# A nanobody against a helix-turn-helix protein from Alicyclobacillus

The target is a helix-turn-helix protein from Alicyclobacillus, possibly a single domain of it: MKLSLNVPVVKQFMQKKGWNERDLARHMGISYTTVYRAMRGQRGVGGLFVKKLMCVVGGDLALDDVVIDVTLLPGGNEIQDKG

The starting binder is a nanobody: EVQLVESGGGLVQAGGSLRLFCAASGFTDSNRPTAWLRQAPGKRREWVALILSSGTTFYADSVKDRFTISRDNAKNTVSLQMNSLKPEDTAIYFCARNRPFRPALWGQGTQVTVSS

Predicted starting complex, target first:
């Protein structure tokens, strides 16, 4: 089972707040590089990342829309495991 | 144990329509993201459509403008309206619903056969 960040949904939240990725990282209390890579699919999302993100988005986004089984996403059944 | 059950499949002529339904056999939050996927004989499973908890929908290019995914929370169902069907739409159709930090919940599938 693979979980993925739903990047378009997170981008929509950031746009509504007027935040860039550095702003998101600052509010999450993590490095800009971590956010940069997560938003580009260059790393998986761990439980701590998810916890920090959900604390920042609060009730504006449902957890299920933000972190989703990759098989339910476009291309998720065409992508070979990167590990 | 909760299961998803697909229904509405069958044999239809090209150009025809079918409506598939995805229902749960027990309690589950139908507002969770739900997708339709399909698998034709000898092919890998193909993503078809997704509806998020927000109600936002996404479609594969091959079905866009022909298929419509929708949700009826009062009936605890998600449906897939399939119009202008083509023989290449022939497949077993599965619905799948996201769960927190667990593999998605899947149905057993329903056969759709489109004859020319």
């Amino acid at each position: 089972m693979k979980l993925s960040l739903n990047v378009p949904v997170v981008k929509q939240f950031m746009q509504k707040k007027g935040w860039n990725e550095r702003d998101l990282a600052r509010h999450m209390g993590i490095s800009y590089t971590t956010v940069y890579r997560a938003m580009r699919g260059q790393r998986g999302v761990g439980g701590l990342f998810v916890k920090k993100l959900m604390c920042v988005v609060g009730g504006d986004l449902a957890l299920d829309d933000v972190v989703i089984d990759v098989t339910l996403l476009p291309g998720g059944n065409e992508i070979q495991d990167k590990g | 144990e909760v299961q998803l059950v697909e229904s509405g499949g069958g044999l239809v002529q090209a150009g025809g329509s079918l409506r598939l339904f995805c229902a749960a056999s027990g309690f589950t939050d139908s507002n969770r993201p739900t997708a339709w996927l399909r698998q034709a004989p000898g092919k890998r499973r193909e993503w078809v459509a997704l509806i998020l908890s927000s109600g936002t929908t996404f479609y594969a290019d091959s079905v866009k403008d022909r298929f419509t995914i929708s949700r009826d929370n009062a009936k605890n169902t998600v449906s897939l309206q399939m119009n202008s069907l083509k023989p290449e739409d022939t497949a077993i159709y599965f619905c799948a619903r996201n769960r927190p930090f667990r593999p998605a919940l899947w149905g057993q599938g329903t056969q759709v056969t489109v004859s020319s």

Every structure and outcome here comes from computation, and none has been measured. Residues are numbered sequentially along each chain, without an antibody numbering scheme.

The site runs from the target's helical Asp64 and Asp65, through a strand carrying Ile68 and Asp69, to helical Thr71 and Leu72 and the loop beyond. It mixes acidic and hydrophobic side chains. The binder's Arg32 forms a salt bridge with Asp64, and its Ser53 hydrogen-bonds to Asp65. Framework residues also take part, with the binder's Trp47 lying against the target's Leu72, Leu73 and Pro74.

Each trial makes its replacements in the running best, which at first is the starting design.

## The target's Ile68 and its surroundings

Is L50F predicted to be a gain, a loss or a wash? A loss. The binder's Leu50, in CDR2, rests against the target's Ile68. Phenylalanine is also hydrophobic, yet the variant has no reliable modelled pose. A broad, rigid ring may not fit the space that leucine fills.

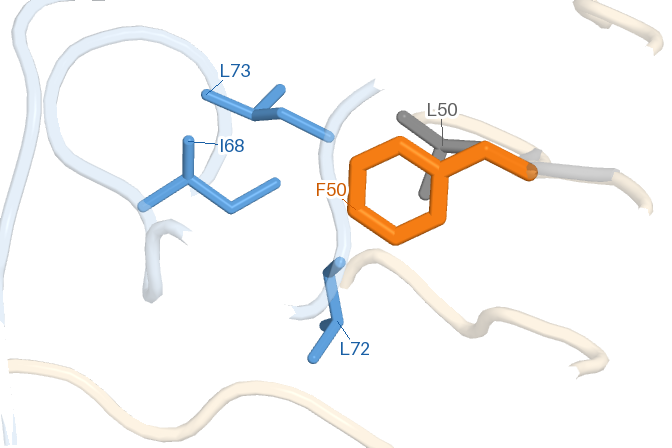
L50F is overlaid on the earlier pose near the target's Ile68, Leu72 and Leu73, with the old side chain gray, the new one orange and target residues blue. Only one of the repeated predictions is pictured each time, with dashes for its possible hydrogen bonds; a bond that most other predictions lack is treated as absent in the text.

Is the N98D variant expected to bind the target worse? Yes, far worse. The binder's Asn98, in CDR3, touches the target's Ile68 and Leu72 and hydrogen-bonds to the backbone of Asp69. With aspartate, no convincing pose emerges. The shape is nearly unchanged, so the likely trouble is chemical: the side chain loses its hydrogen-bond donor and brings negative charge to an acidic surface.

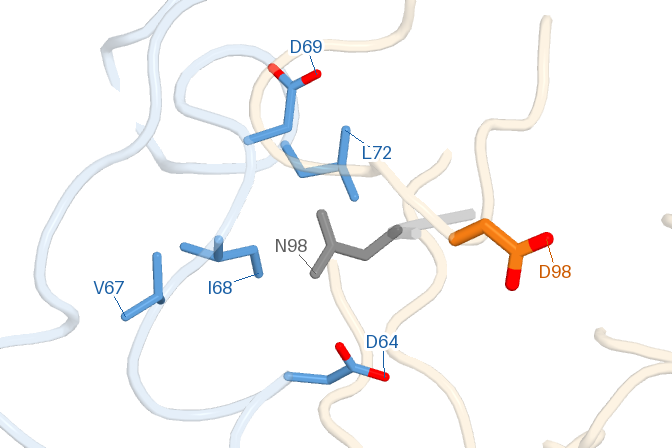
N98D is overlaid on the earlier pose beside the target's Asp64, Ile68, Asp69 and Leu72.

Should F101M be considered a downgrade from the running best? No, it is predicted to be essentially a lateral move. The binder's Phe101, in CDR3, leans on the target's Leu63, whereas methionine settles against Leu3. One hydrophobic contact seems to stand in for another, and the running best keeps Phe101.

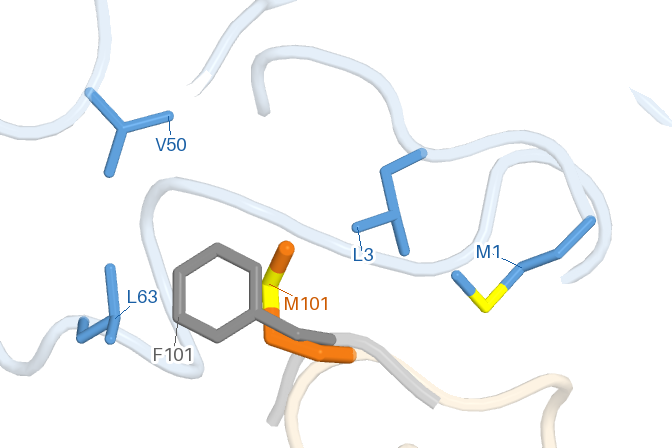
F101M is shown with the target's Met1, Leu3, Val50 and Leu63.

If the A96S+N98R variant were built, would it beat the running best? Probably not; it is predicted to fall far short. The binder's Ala96, at the base of CDR3, only grazes the target's Leu72, while Asn98 supplies the bond to Asp69's backbone. The variant cannot be placed with confidence. Serine adds polarity near a leucine and arginine adds considerable length, but this trial cannot separate their effects.

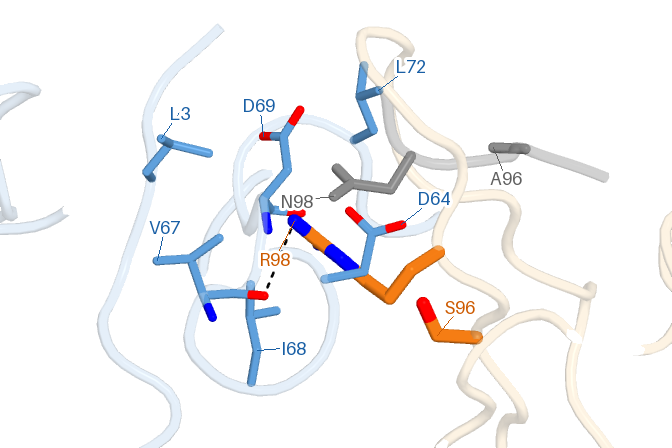
A96S+N98R is shown near the target's Asp64, Ile68, Asp69 and Leu72.

Does L50E come out as a gain, a loss or a wash? A large predicted loss. The hydrophobic contact between the binder's Leu50 and the target's Ile68 gives way to an uncertain pose. Burying a carboxylate against isoleucine would be costly. Taken with L50F, this suggests that the position needs both nonpolar character and a suitable shape.

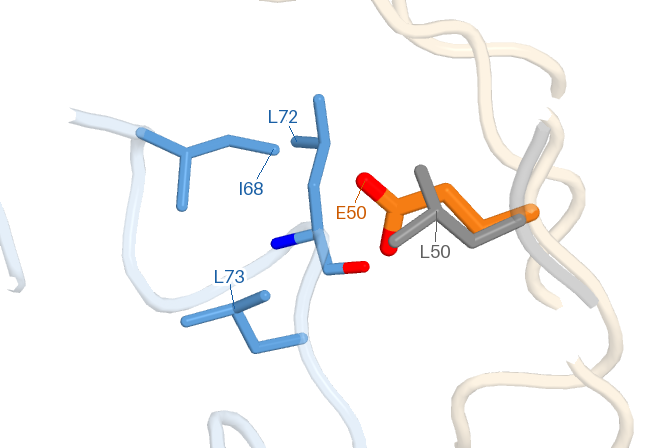
L50E is overlaid on the earlier pose near the target's Ile68, Leu72 and Leu73.

## The target's Asp65 and neighboring strand

Will the S53G variant bind the target worse? Yes, according to the prediction. The binder's Ser53, in CDR2, holds the target's Asp65 through both its backbone and its hydroxyl. Glycine removes the hydroxyl and makes the loop more flexible, either of which could explain why the variant finds no dependable pose.

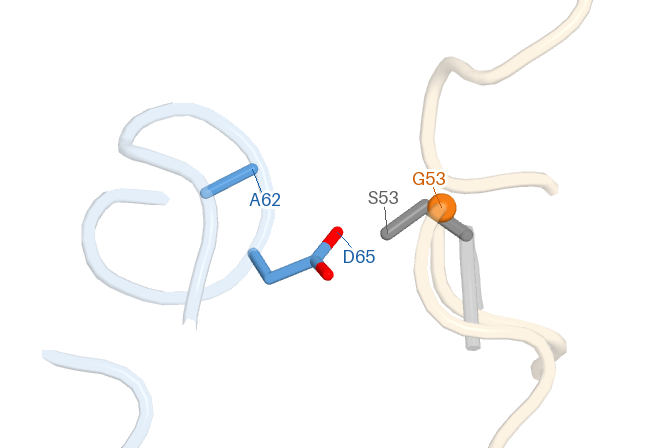
S53G is shown with the target's Ala62 and Asp65.

Does L52F count as a step down from the running best? Yes, it is a predicted downgrade. The binder's Leu52 lies against the target's Asp65, and with phenylalanine the placement becomes uncertain. The larger ring may disturb the neighboring CDR2 hydrogen bonds to that aspartate.

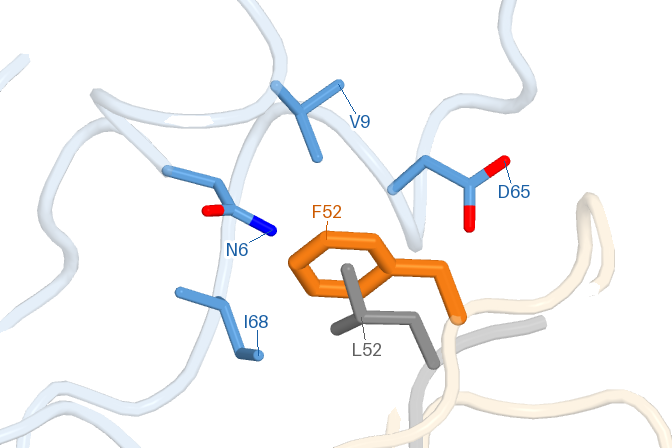
L52F is shown among the target's Asn6, Val9, Asp65 and Ile68.

Would N98R alone outdo the running best at binding? Probably not; its computed binding is far weaker. Again no reliable pose replaces the binder's Asn98 contacts with the target's Ile68, Asp69 and Leu72. This replacement therefore does great harm even without A96S. Positive charge might seem suited to the nearby aspartates, but arginine is probably too long for this spot.

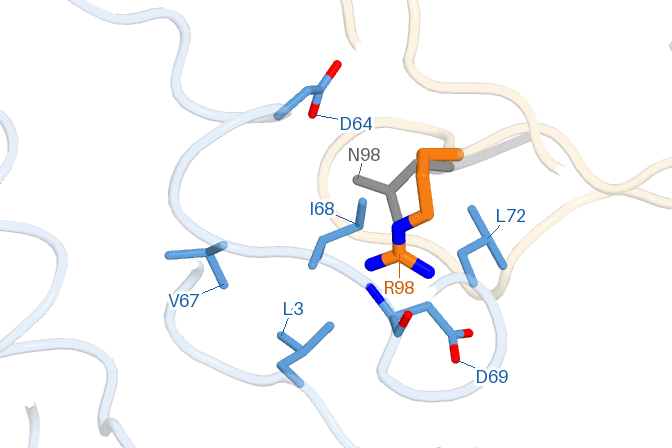
N98R is overlaid on the earlier pose beside the target's Asp64, Ile68, Asp69 and Leu72.

## The target's Leu72 and Ile68

What does the prediction make of A35R: gain, loss or wash? A large loss. The binder's Ala35, in CDR1, sits against the target's Leu72, and the arginine variant has no trustworthy pose. Where a methyl group already reaches the target, there is presumably little room for a long, charged side chain.

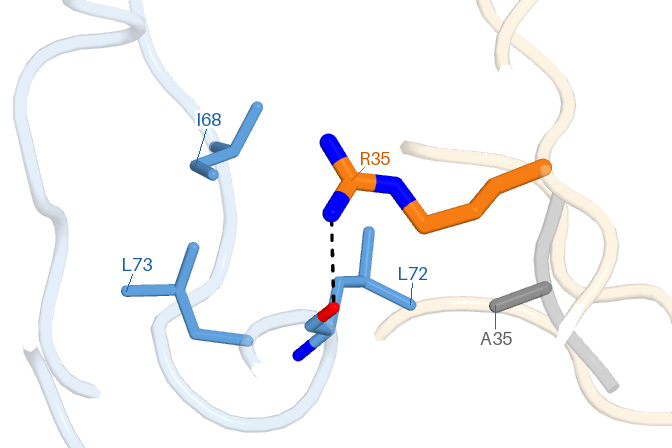
A35R is shown with the target's Ile68, Leu72 and Leu73.

Is P33R+A104F expected to weaken binding? Yes, greatly. The binder's Pro33, in CDR1, touches the target's Asp64 and Ile68. Its Ala104, in CDR3, lies against Asp69 and Leu72 and makes a backbone hydrogen bond to Asp69. The variant lacks a settled pose. Both replacements put bulk where a compact residue meets the target, so either could be responsible.

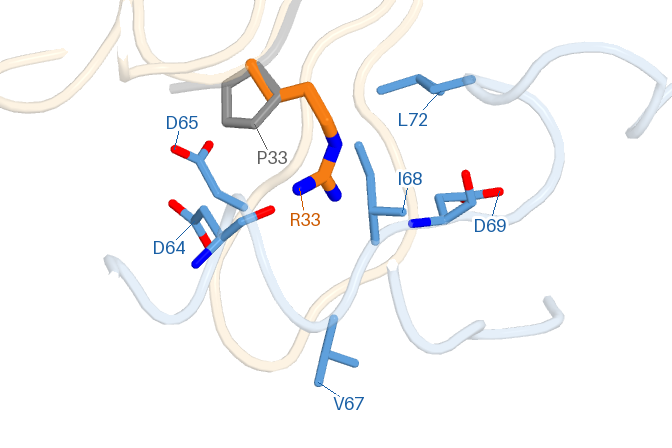
P33R, from the P33R+A104F variant, is overlaid on the earlier pose near the target's Asp64, Asp65, Ile68 and Asp69.

Should we regard A96G+N98F as a downgrade? Yes, a steep one in the prediction. Glycine removes the binder's Ala96 methyl near the target's Leu72, and phenylalanine cannot make Asn98's side-chain hydrogen bond to the Asp69 backbone. No convincing pose results. That missing bond is a plausible cause, though a loosened base of CDR3 could also contribute.

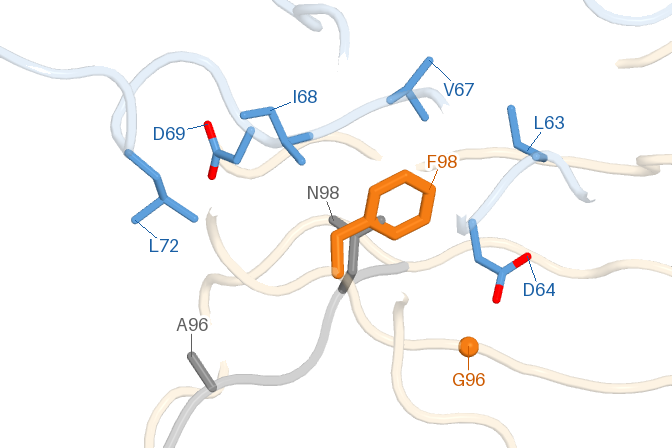
A96G+N98F is shown near the target's Asp64, Ile68, Asp69 and Leu72.

Assuming P33E+F101S were made, would it beat the running best? Probably not; it is expected to trail by a wide margin. Glutamate puts negative charge where the binder's Pro33 met the target's Asp64 and Ile68, and serine removes the ring that met Leu63. The complex cannot be modelled confidently. Repulsion from Asp64 is a reasonable guess, but neither replacement is tested alone.

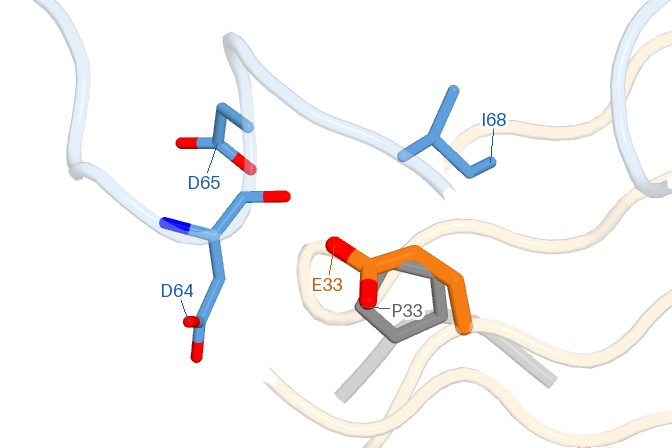
P33E, from the P33E+F101S variant, is shown with the target's Asp64, Asp65 and Ile68.

## The target's Asp60 loop and Asp69 backbone

Is S54R+F101G a gain, a loss or a wash? A predicted gain. The binder's Ser54, in CDR2, made a backbone hydrogen bond to the target's Asp65. Arginine instead reaches the adjoining target loop, bonding to the backbone of Asp60 and resting on Leu61. Gly101 gives up the Leu63 contact and only brushes Met1, while the binder's Leu52 picks up the target's Val9.

Arginine's reach offers an appealing explanation, although this trial alone cannot divide the credit. Both replacements are carried forward.

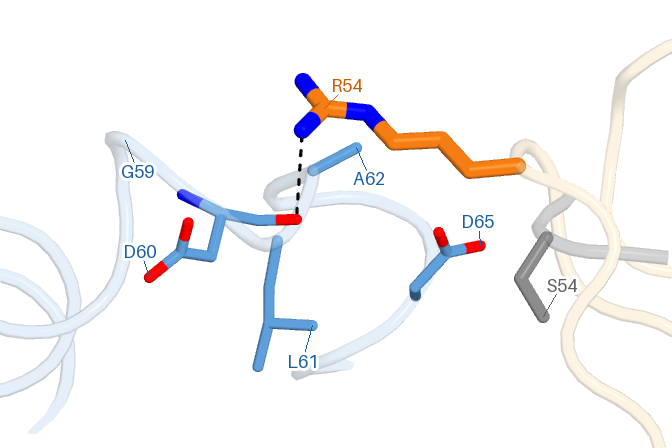
S54R, from the S54R+F101G variant, is shown with the target's Gly59, Asp60, Leu61, Ala62 and Asp65.

Is the N98H variant going to bind worse? No, it is predicted to bind better. At the binder's position 98, histidine keeps asparagine's hydrogen bond to the target's Asp69 backbone and its contact with Ile68, while trading Leu72 for Asp64. The compact, polar ring seems to offer more packing surface without sacrificing the bond. His98 joins the running best.

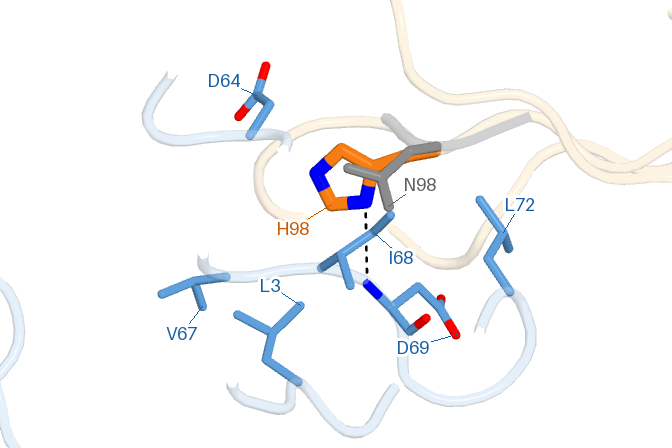
N98H is shown with the target's Asp64, Ile68, Asp69 and Leu72.

Would H98D be a downgrade from this running best? Yes, a large predicted downgrade. The binder's Asp98 touches the target's Leu72 but loses histidine's contacts with Asp64 and Ile68, along with the bond to Asp69. Elsewhere, the binder's Leu50 slips off Leu72, where it had come to rest, and added contacts from Arg32 to Asp64 and Arg54 to Ala62 do not compensate. As with N98D, the position appears to need a hydrogen-bond donor and to tolerate negative charge poorly.

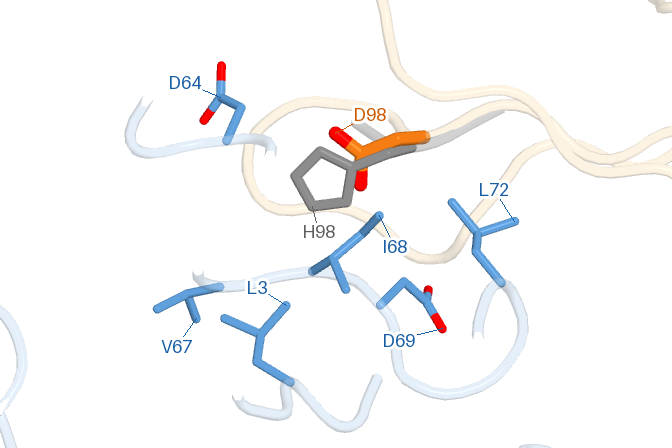
H98D is shown with the target's Asp64, Ile68, Asp69 and Leu72.

## The target's N-terminal region

If built, would the F58L variant beat the running best? Most likely, yes, as its computed binding is better. The binder's Phe58, in CDR2, lies on the target's helical Pro8 and Val9. Leucine keeps those contacts and adds Gln12, which also gains a hydrogen bond from the backbone of the binder's Thr57. The binder's Arg54 now packs against Asp60 and Ala62 as well, though Pro33 leaves Asp64.

The smaller side chain may let CDR2 sit closer to the helix. Leu58 is carried forward.

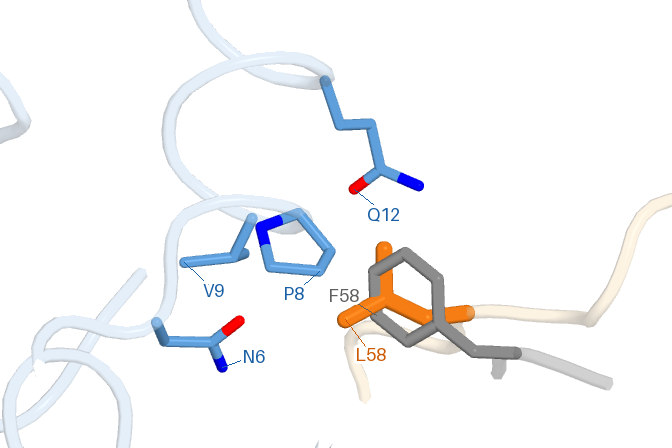
F58L is shown with the target's Asn6, Pro8, Val9 and Gln12.

Is G101F, which restores the original residue, a gain, a loss or a wash? A predicted wash. Glycine and phenylalanine at the binder's position 101 both just skim the target's Met1, and the ring does not recover its contact with Leu63. This suggests that S54R drove the improvement in S54R+F101G, although the surrounding design has since changed. The running best keeps Gly101.

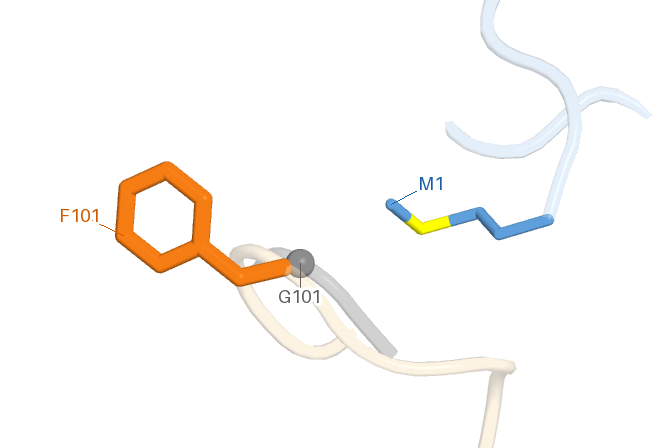
G101F is shown with the target's Met1.

## The binder's loops near target Asp65, Asp69 and Leu72

Is S53K+R102Y predicted to bind the target worse? Yes, much worse. The binder's Lys53 keeps the backbone bond to the target's Asp65 and touches Ala62, but serine's side-chain bond is gone. Tyr102, in CDR3, is as marginal to Met1 and Asp69 as arginine was, and it removes a positive charge.

The binder's His98 also loses its bond to Asp69, and Leu50 leaves Leu72. A new backbone bond from Arg54 to Asp65 and a contact between His98 and Leu72 fail to offset this. Losing the serine hydroxyl would fit the S53G result, but R102Y may share the blame.

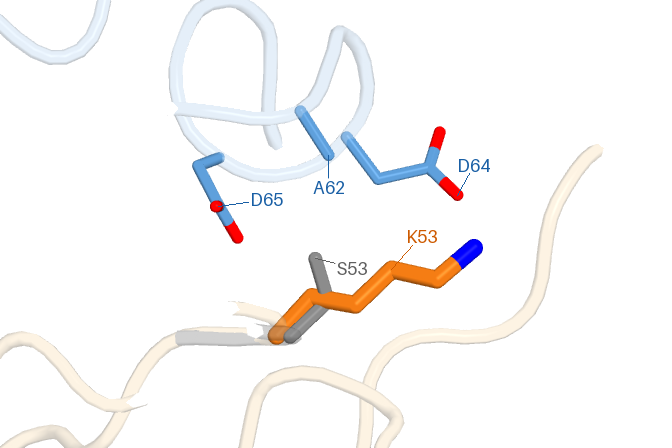
S53K, from the S53K+R102Y variant, is shown with the target's Ala62, Asp64 and Asp65.

Should T34F be seen as a downgrade from the running best? Yes, the prediction is a severe one. The binder's Thr34, in CDR1, hardly reaches the target's Leu72, and phenylalanine makes no consistent contact at all. Other binder residues lose partners: Arg45 leaves the target's Asn77, Leu50 leaves Leu72 and Arg54 no longer packs against Asp60. Direct contacts at position 34 do not explain so large a drop; the ring may distort the nanobody's own packing.

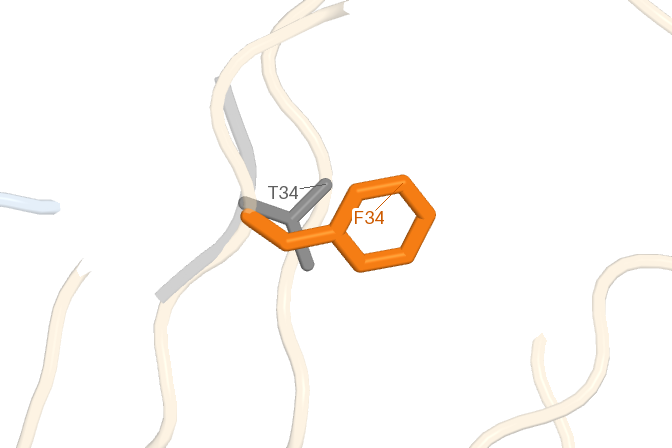
T34F is shown on the binder, with no target residue close enough to be drawn.

## The resulting complex

The best design overall carries S54R+F58L+N98H+F101G: EVQLVESGGGLVQAGGSLRLFCAASGFTDSNRPTAWLRQAPGKRREWVALILSRGTTLYADSVKDRFTISRDNAKNTVSLQMNSLKPEDTAIYFCARHRPGRPALWGQGTQVTVSS

It is predicted to bind far better than the starting design, and its interface is modelled with confidence. In this complex, the binder's Arg54 hydrogen-bonds to the backbone of the target's Gly59 and lies along Asp60, Leu61 and Ala62.

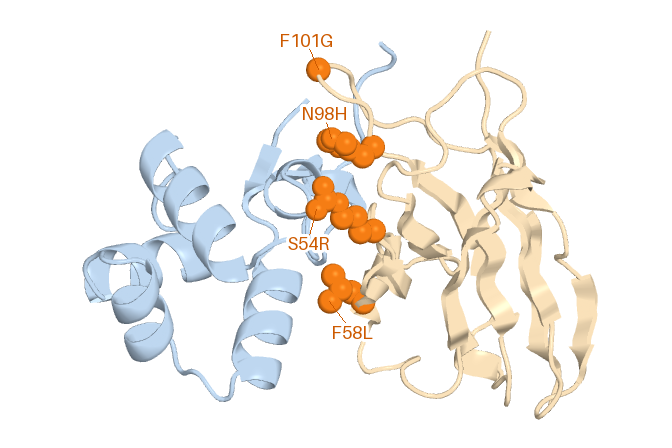
The whole final complex is shown with the target pale blue, the binder pale orange and the side chains that differ from the start as orange spheres.

## What this target wants from a binder

At the center, the predictions favor compact residues around the target's Ile68 and Leu72: the binder's Pro33, Ala35 and Leu50, with Ala104 bonding to Asp69 through its backbone. Binder position 98 does best with a modestly sized hydrogen-bond donor facing the Asp69 backbone, and histidine outperforms asparagine.

In CDR2, they favor Leu52 against the target's Val9 and Asp65, and the Ser53 hydroxyl on Asp65. A long arginine at 54 appears to suit the target's Gly59 to Ala62 loop, and leucine at 58 suits the Pro8, Val9 and Gln12 helix better than phenylalanine does. Position 101 seems permissive. The binder's Arg32 salt bridge to Asp64 and the framework contacts of Arg45, Trp47 and Trp106 remain part of the modelled interface, but no trial tests them.

The predictions argue against acidic side chains at binder positions 50 and 98, arginine at 35 and 98, glycine at 53, and phenylalanine at 34, 50 and 52. Although the site is acidic, positive charge appears useful only where the side chain has room to fit.